An antibody Fv against a DUF306 domain protein

The starting design is an antibody Fv whose heavy and light chains sit together over a loop of a DUF306 domain-containing protein from Cereibacter changlensis. All structures and binding outcomes here are predicted, and none has been measured.

Target sequence: MTGMPYPKSVSVIRGEERLTGCGGDPLSLLQGDWQVTRLEGMPSSGLTLEVAGDRLAGRSACNRYTTALTLTGETLTVAAPAATRMACPAAAMQTEAAFSALLGRVSGFDLGSDGALLLLGEGKELLRATR

Starting design: VH: QVQLQETGGGLVQPGGSMKISCVTSGFTFSEYNMSWVRQSPGKGLEWVAEILIKELDYTTYYAPSVKGRFTVSRDDSQNMVYLQMNNLRAEDTGIYYCAQGSGTGYYILYWGQGTTVTVSS VL: DIVLTQTPLTLPVSPGQRATISCRASQSSILFGYNTLNWYQQKPGQPPKLLVHAASNLASGVPARFSGSGSGTDFTLTIHPVEPEDFATYYCQQLYLPFLTFGGGTKLEIK

Structure prediction before any mutation:
Amino acid sequence: MTGMPYPKSVSVIRGEERLTGCGGDPLSLLQGDWQVTRLEGMPSSGLTLEVAGDRLAGRSACNRYTTALTLTGETLTVAAPAATRMACPAAAMQTEAAFSALLGRVSGFDLGSDGALLLLGEGKELLRATR
Amino acid sequence: QVQLQETGGGLVQPGGSMKISCVTSGFTFSEYNMSWVRQSPGKGLEWVAEILIKELDYTTYYAPSVKGRFTVSRDDSQNMVYLQMNNLRAEDTGIYYCAQGSGTGYYILYWGQGTTVTVSS
Amino acid sequence: DIVLTQTPLTLPVSPGQRATISCRASQSSILFGYNTLNWYQQKPGQPPKLLVHAASNLASGVPARFSGSGSGTDFTLTIHPVEPEDFATYYCQQLYLPFLTFGGGTKLEIK
Repeated sequence: MTGMPYPKSVSVIRGEERLTGCGGDPLSLLQGDWQVTRLEGMPSSGLTLEVAGDRLAGRSACNRYTTALTLTGETLTVAAPAATRMACPAAAMQTEAAFSALLGRVSGFDLGSDGALLLLGEGKELLRATR
Repeated sequence: QVQLQETGGGLVQPGGSMKISCVTSGFTFSEYNMSWVRQSPGKGLEWVAEILIKELDYTTYYAPSVKGRFTVSRDDSQNMVYLQMNNLRAEDTGIYYCAQGSGTGYYILYWGQGTTVTVSS
Repeated sequence: DIVLTQTPLTLPVSPGQRATISCRASQSSILFGYNTLNWYQQKPGQPPKLLVHAASNLASGVPARFSGSGSGTDFTLTIHPVEPEDFATYYCQQLYLPFLTFGGGTKLEIK
């Protein structure tokens, strides 16, 4: 069980430097409006991450969503979101479903050297976003 | 302590109008979707309307049986939710509950005690 | 056009026994990974009270003798052992875009 996917390496890392919340807002690196460009390695569109304080909101295909972020130590948790409830076109519904399933699996994040946001879980990149 | 208290029920003629209100306390009202659910002996529990939080643009949803006749609204500064009921029919008779949605809005966490609306000649 | 069908309509049971109440949904519903099938208890003269959310999660303060189970379209509420205070009407409820729908209720009665 030790070394499990509950990530012993989940930490805020930017490039080759470790980043922590010590002395400041632990979520400061996530702040801003992000456009999701990949879901589990596949290109995506129609998804946004709008982070303000400990709130995460955005567009989930044709719906709007809002939720809370919690960073405890090195573990990032995304609470189950509240959302509008429009029926989307079939392709958009598939995108919404994939995104919604992914949010519950998030356990950490990282910033790429290019400034991309990576949401991490299960030892891998779940989602990539740019601003 | 979460408290939800409905007021404004009573007797009304068919075709008439009525506005009922719900005052809330004991939770951060602006963070929760709010619903109206009614109950009658013939139809059991029937969800009537819902109004979402500001972050979701105060989006409203209505049961087909009331859409176009009822309007739900909220005042986050006063911790109140309202239901304006127009063109009332006998089948609108029942106990109207104010309901606090869960954080996700997928279920109802707390119910008020209800206010009775009777639509009768 | 979601329909929740509860069976039985009336369930006579003696205290100490097991009560099993069924809810069949006309459609499955999962939102953001959550099953949207919930259970409420209503005693006479009182508003409904949440018992179970997301098919199997007991609400705060609900005794362990209550349990929810099921997936897809078939769900069950079990009470074991039944206590005298459990005689009430039980409703299932589903959120299926955009509507909340309740089942017709099951009245648990003393045998």

Numbering runs sequentially along each chain, without an antibody scheme. Binder residues are marked heavy or light, and the rest belong to the target.

The target loop runs from A80 to A87. Its R85 forms a salt bridge with heavy E50 and lies against heavy Y61, light L95 and light L97. Heavy Y61 also hydrogen bonds to the arginine's backbone, and the backbone of light P98 bonds to the same residue. Heavy L56 reaches from A82, A83 and T84 to the neighbouring strand, R64 to T66, while heavy L52 meets T84 and heavy E55 meets T66. At the start of the loop, heavy T104 and light Y34 touch A80, and heavy Y106 hydrogen bonds to the P81 backbone. Light F32 spans P81, A83 and the helix residue S100.

The first mutant combines heavy Y106E with light F32G, Y34K and P98E, and it ranks far lower than the starting design. No reliable pose emerges, so the new contacts are unknown. The edits strip away the aromatic rings around A80, P81 and A83 and bring charges near this nonpolar stretch. That may be too much at once, but no single edit can be blamed.

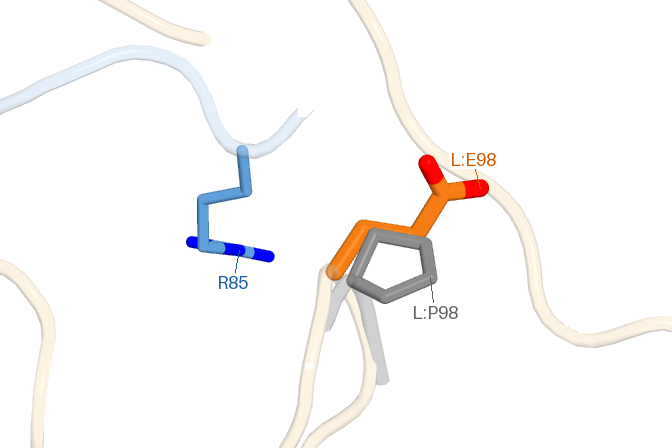
Light P98E is laid onto the earlier design's pose beside target R85, with the old side chain gray, the new one orange and the target blue. Throughout, dashed lines are the polar contacts of just the one model drawn; a bond that most other predictions lack is treated as absent in the text.

With heavy N33F and G103T plus light L31V and L97A, the modelled interaction gets stronger. In CDR-H1, heavy N33 has no lasting contact, whereas the phenylalanine rests on A82, whose methyl group is a natural partner for a ring. Heavy position 103 still only grazes A82, light position 31 has no stable contact either way, and light A97 stays against R85 as the leucine does. The new ring is a plausible source of the gain, though it is not tested alone. All four edits carry forward.

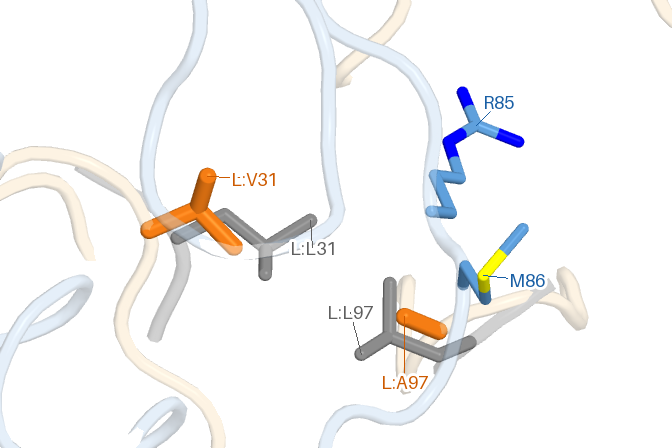
Light L97A and L31V are shown with target R85 and M86.

Heavy F33V, T103V and T104S together with light L95E give a mutant that ranks far below the best design so far. It cannot be placed on the target with confidence. Smaller side chains could cost the packing of heavy F33 on A82 and of heavy T104 on A80 and P81. A glutamate near R85 sounds attractive, but that arginine already pairs with heavy E50, and burying another acid in place of a leucine may cost more than it returns.

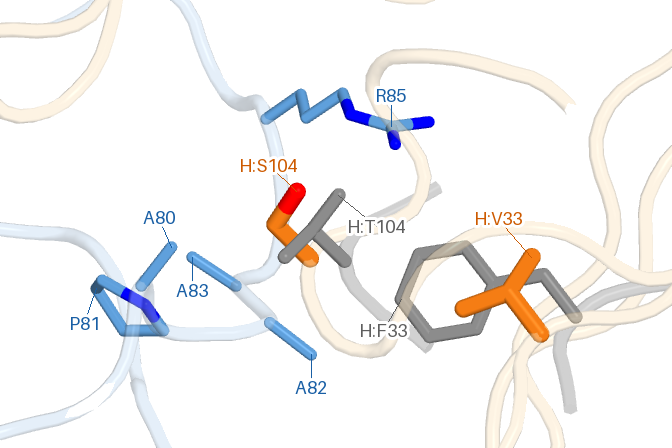
Heavy T104S and F33V are shown with target A80, P81, A82, A83 and R85.

The next mutant carries heavy F33D and E55Y with light L95D and P98S, and is expected to be a much weaker binder. Its pose is also uncertain. Aspartates replace the hydrophobic groups lying on A82 and R85, and a carboxylate is costly to pull out of water. The changes at heavy 55, beside T66, and light 98, beside R85, may contribute too.

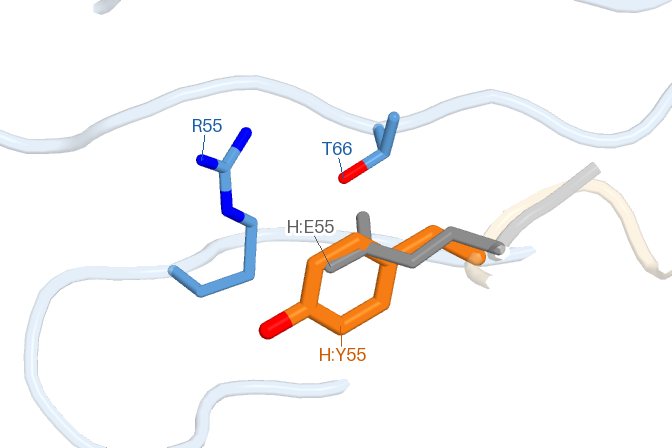
Heavy E55Y is shown with target R55 and T66.

Heavy L56W, on its own, makes the modelled interaction far weaker. This CDR-H2 leucine fits against both the R64 to T66 strand and the A82 to T84 stretch of the loop, and with tryptophan there is no dependable pose. Both residues are hydrophobic, so shape is the likely problem: the broad, rigid indole probably cannot fit where strand and loop meet.

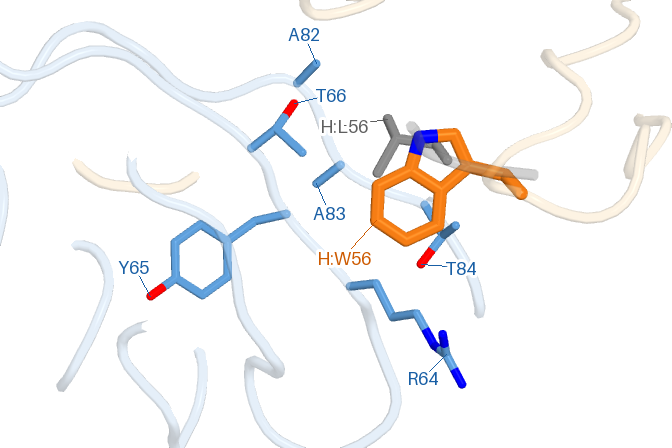
Heavy L56W is shown among target R64, Y65, T66, A82, A83 and T84.

A mutant with light F32Y, L95Y and A97L ranks much lower. In CDR-L1, light F32 at this stage touches P81, A83, S100 and L103. The tyrosine loses A83 but keeps the others and adds a backbone hydrogen bond to S100. Light positions 95 and 97 both remain against R85. These modest changes do not explain so large a drop, although a ring at light 95 could crowd the arginine.

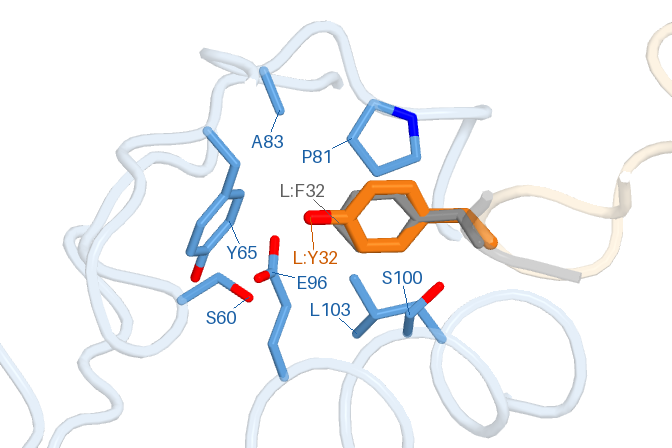
Light F32Y is shown with target residues including P81, A83, S100 and L103.

The single edit heavy Y106L ranks higher than the best design so far. The CDR-H3 tyrosine's hydrogen bond to the P81 backbone disappears, and the leucine makes no persistent contact in its place. That bond is evidently dispensable, but the contacts do not account for the gain. Perhaps leucine lets the antibody's own loops settle more favorably. The edit is kept.

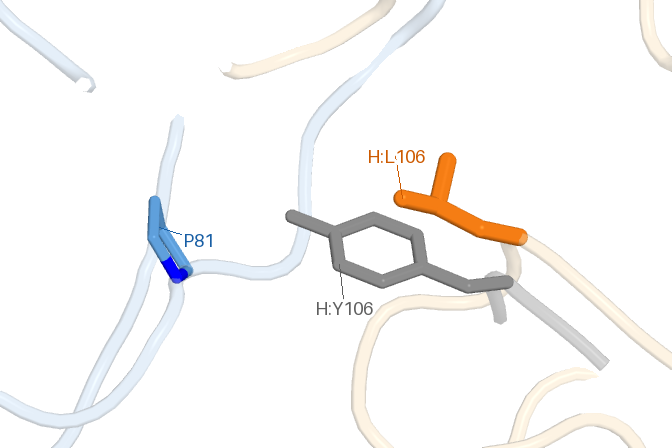
Heavy Y106L is shown with target P81.

Adding light Y34K, L95I and P98Q gives what is expected to be a stronger binder. In CDR-L3, light P98 by now only brushes R85, whereas the glutamine hydrogen bonds to it through the main chain, including a backbone-to-backbone link. Light A97 also trades its packing on R85 for a backbone hydrogen bond, and light I95 keeps the leucine's contact with that arginine. Light position 34 has no steady partner before or after. Replacing proline frees an amide NH and loosens the backbone, which may explain the gain, though the edits are not separated. All three carry forward.

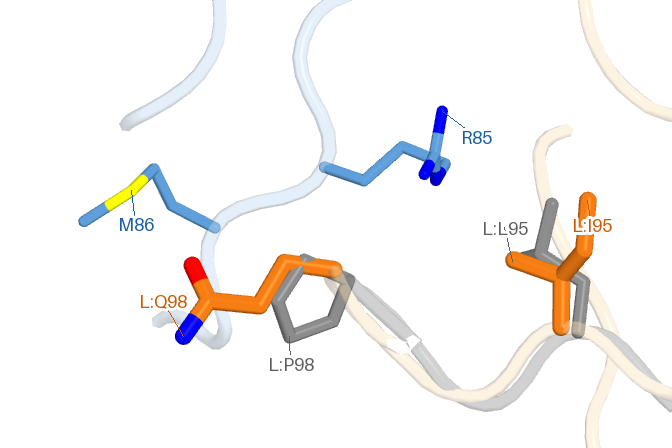
Light P98Q and L95I are shown with target R85 and M86.

Light Q98E alone leaves the ranking about the same. Glutamate makes the same backbone hydrogen bonds to R85 as glutamine, and its charge brings no evident benefit. This suggests that the position works mainly through its main chain. The glutamine stays.

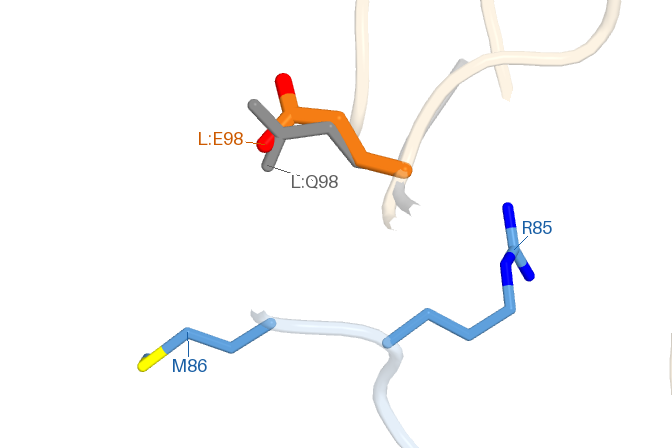
Light Q98E is shown with target R85 and M86.

With light F32A, A97F and L100D, the modelled interaction is essentially unchanged. Light F32 now covers S60, P81, A83, E96 and S100, and alanine retains only S100, adding a backbone hydrogen bond there. Light F97 keeps its backbone bond to R85 and spreads over R85, M86, A87 and M93, while light D100 loses a marginal touch on R85. Heavy Y61 and light Q98 each give up some contact with R85 and pick up M86. Gains and losses may cancel, and the edits are not kept.

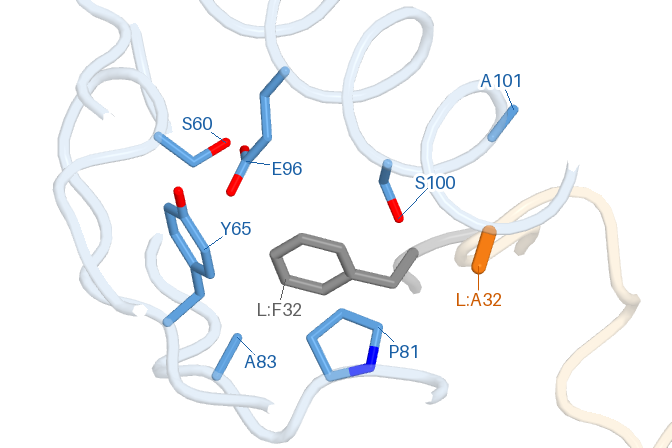
Light F32A is shown with target residues including S60, P81, A83, E96 and S100.

Heavy L52F and D57Y, combined with light G33E and Q98E, rank far lower. Several contacts grow: heavy F52 reaches A83 as well as T84, heavy Y57 lies on and hydrogen bonds to R64, which the aspartate hardly reaches, and light E33 meets A101 where glycine skims S100. However, heavy L56 loses T84, which heavy T59 now touches, and light E98 keeps only its backbone-to-backbone link with R85. Since light Q98E is neutral alone, one reading is that the new rings in CDR-H2 unseat heavy L56.

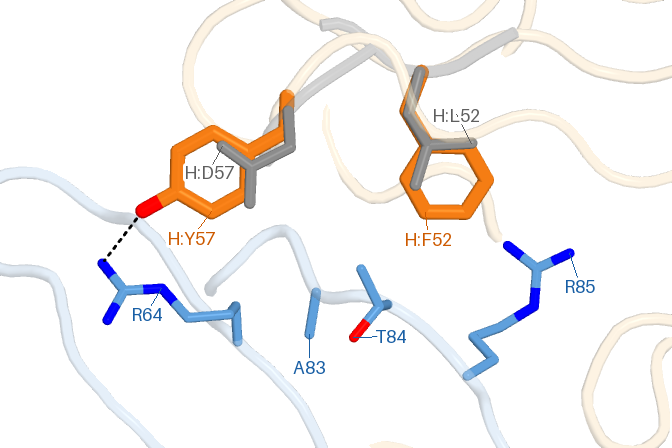
Heavy L52F and D57Y are shown with target R64, A83, T84 and R85.

For heavy L52R with light F32Q and I95E, the expectation is a far weaker binder. No trustworthy pose is found. Each edit puts a polar or charged group where a hydrophobic one meets the target, at T84, around P81 and A83, and at R85, respectively. An acid at light 95 again accompanies a large drop, though again in company with other edits.

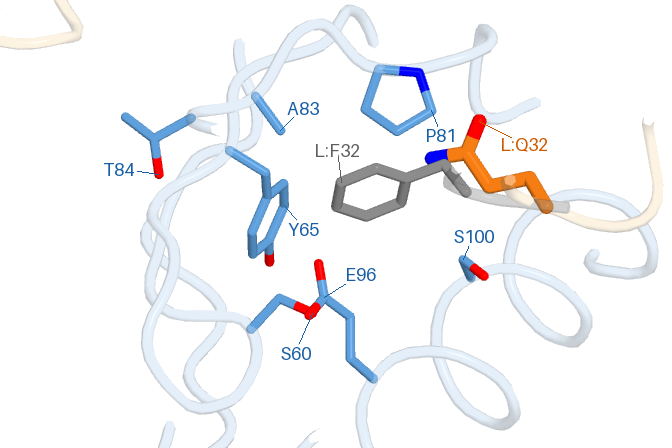
Light F32Q is laid onto the earlier design's pose, with target residues including P81, A83, E96 and S100.

When heavy E55F joins light F32K and Q98Y, the modelled interaction gets much weaker. Heavy F55 keeps T66 and adds target R55, but removes a negative charge near that arginine. Light K32 holds P81 and S100 while losing S60, A83 and E96. Light Y98 lies against R85 with only the backbone-to-backbone bond remaining, and heavy Y61 no longer packs there. A disturbed R85 site or the more positive binder surface could be responsible.

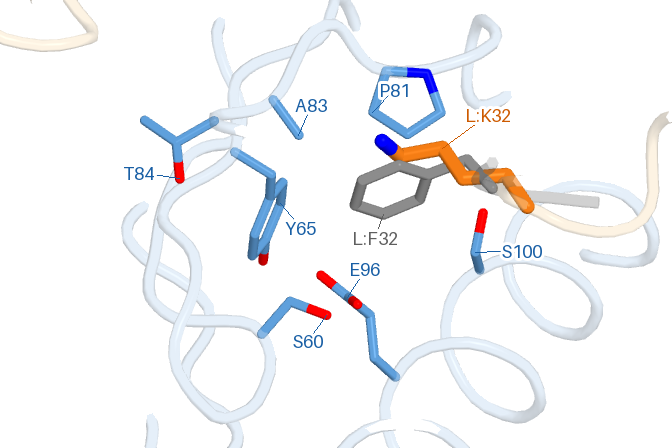
Light F32K is shown with target residues including S60, P81, A83, E96 and S100.

The mutant with heavy D57E and T103M plus light F32H and A97D ranks about level with the best design so far. Light H32 keeps A83 and E96, exchanges the phenylalanine's other contacts for N63, and hydrogen bonds to the T84 backbone and, through its own backbone, to E96. Light D97 shifts from R85 to A87. Heavy position 57 loses its faint contact with R64, and heavy 103 still just skims A82. Heavy L56 loses T84 here too, so that loss need not be ruinous. None of these edits is retained.

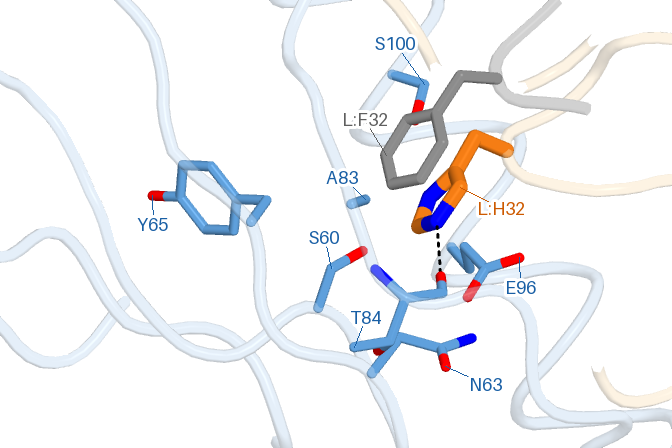
Light F32H is shown with target residues including N63, A83, T84 and E96.

Light F32V by itself is expected to bind about as well as the best design so far. Valine only grazes P81, A83 and S100, and gives up S60 and E96 altogether. The phenylalanine's broad contact therefore seems to contribute less than its extent suggests. With nothing gained, light F32 remains.

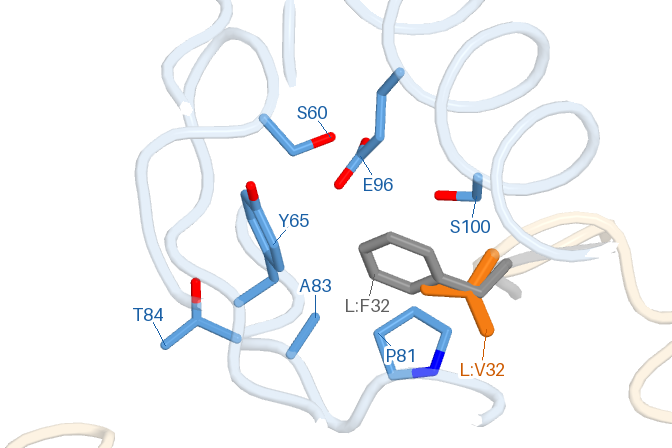
Light F32V is shown with target residues including S60, P81, A83, E96 and S100.

The best design overall carries heavy N33F, G103T and Y106L with light L31V, Y34K, L95I, L97A and P98Q. It ranks far higher than the start and has a confidently predicted interface, in which light V31 also lies against R85.

Final design: VH: QVQLQETGGGLVQPGGSMKISCVTSGFTFSEYFMSWVRQSPGKGLEWVAEILIKELDYTTYYAPSVKGRFTVSRDDSQNMVYLQMNNLRAEDTGIYYCAQGSTTGLYILYWGQGTTVTVSS VL: DIVLTQTPLTLPVSPGQRATISCRASQSSIVFGKNTLNWYQQKPGQPPKLLVHAASNLASGVPARFSGSGSGTDFTLTIHPVEPEDFATYYCQQIYAQFLTFGGGTKLEIK

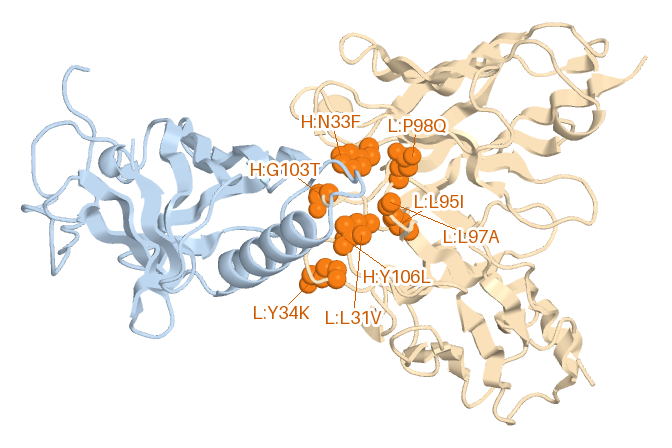
The whole final complex is shown with the target pale blue, the binder pale orange and the side chains that differ from the start as orange spheres.

The predictions favor a binder that surrounds target R85, with a salt bridge from heavy E50, the ring and hydroxyl of heavy Y61, an aliphatic side chain at light 95, and backbone hydrogen bonds from light 97 and 98. Glutamine and glutamate serve about equally at light 98. Along the rest of the loop, they favor fitted hydrophobic contacts: leucine at heavy 56 and, on evidence from combined edits only, leucine at heavy 52 and phenylalanine at heavy 33. Leucine is preferred to tyrosine at heavy 106, while light 32 tolerates a smaller residue and light 97 accepts quite different ones.

They disfavor tryptophan at heavy 56, along with combinations that put an acid or tyrosine at light 95, add rings to CDR-H2, or swap several hydrophobic contacts for polar ones. Extra contacts alone do not make the predicted binding stronger.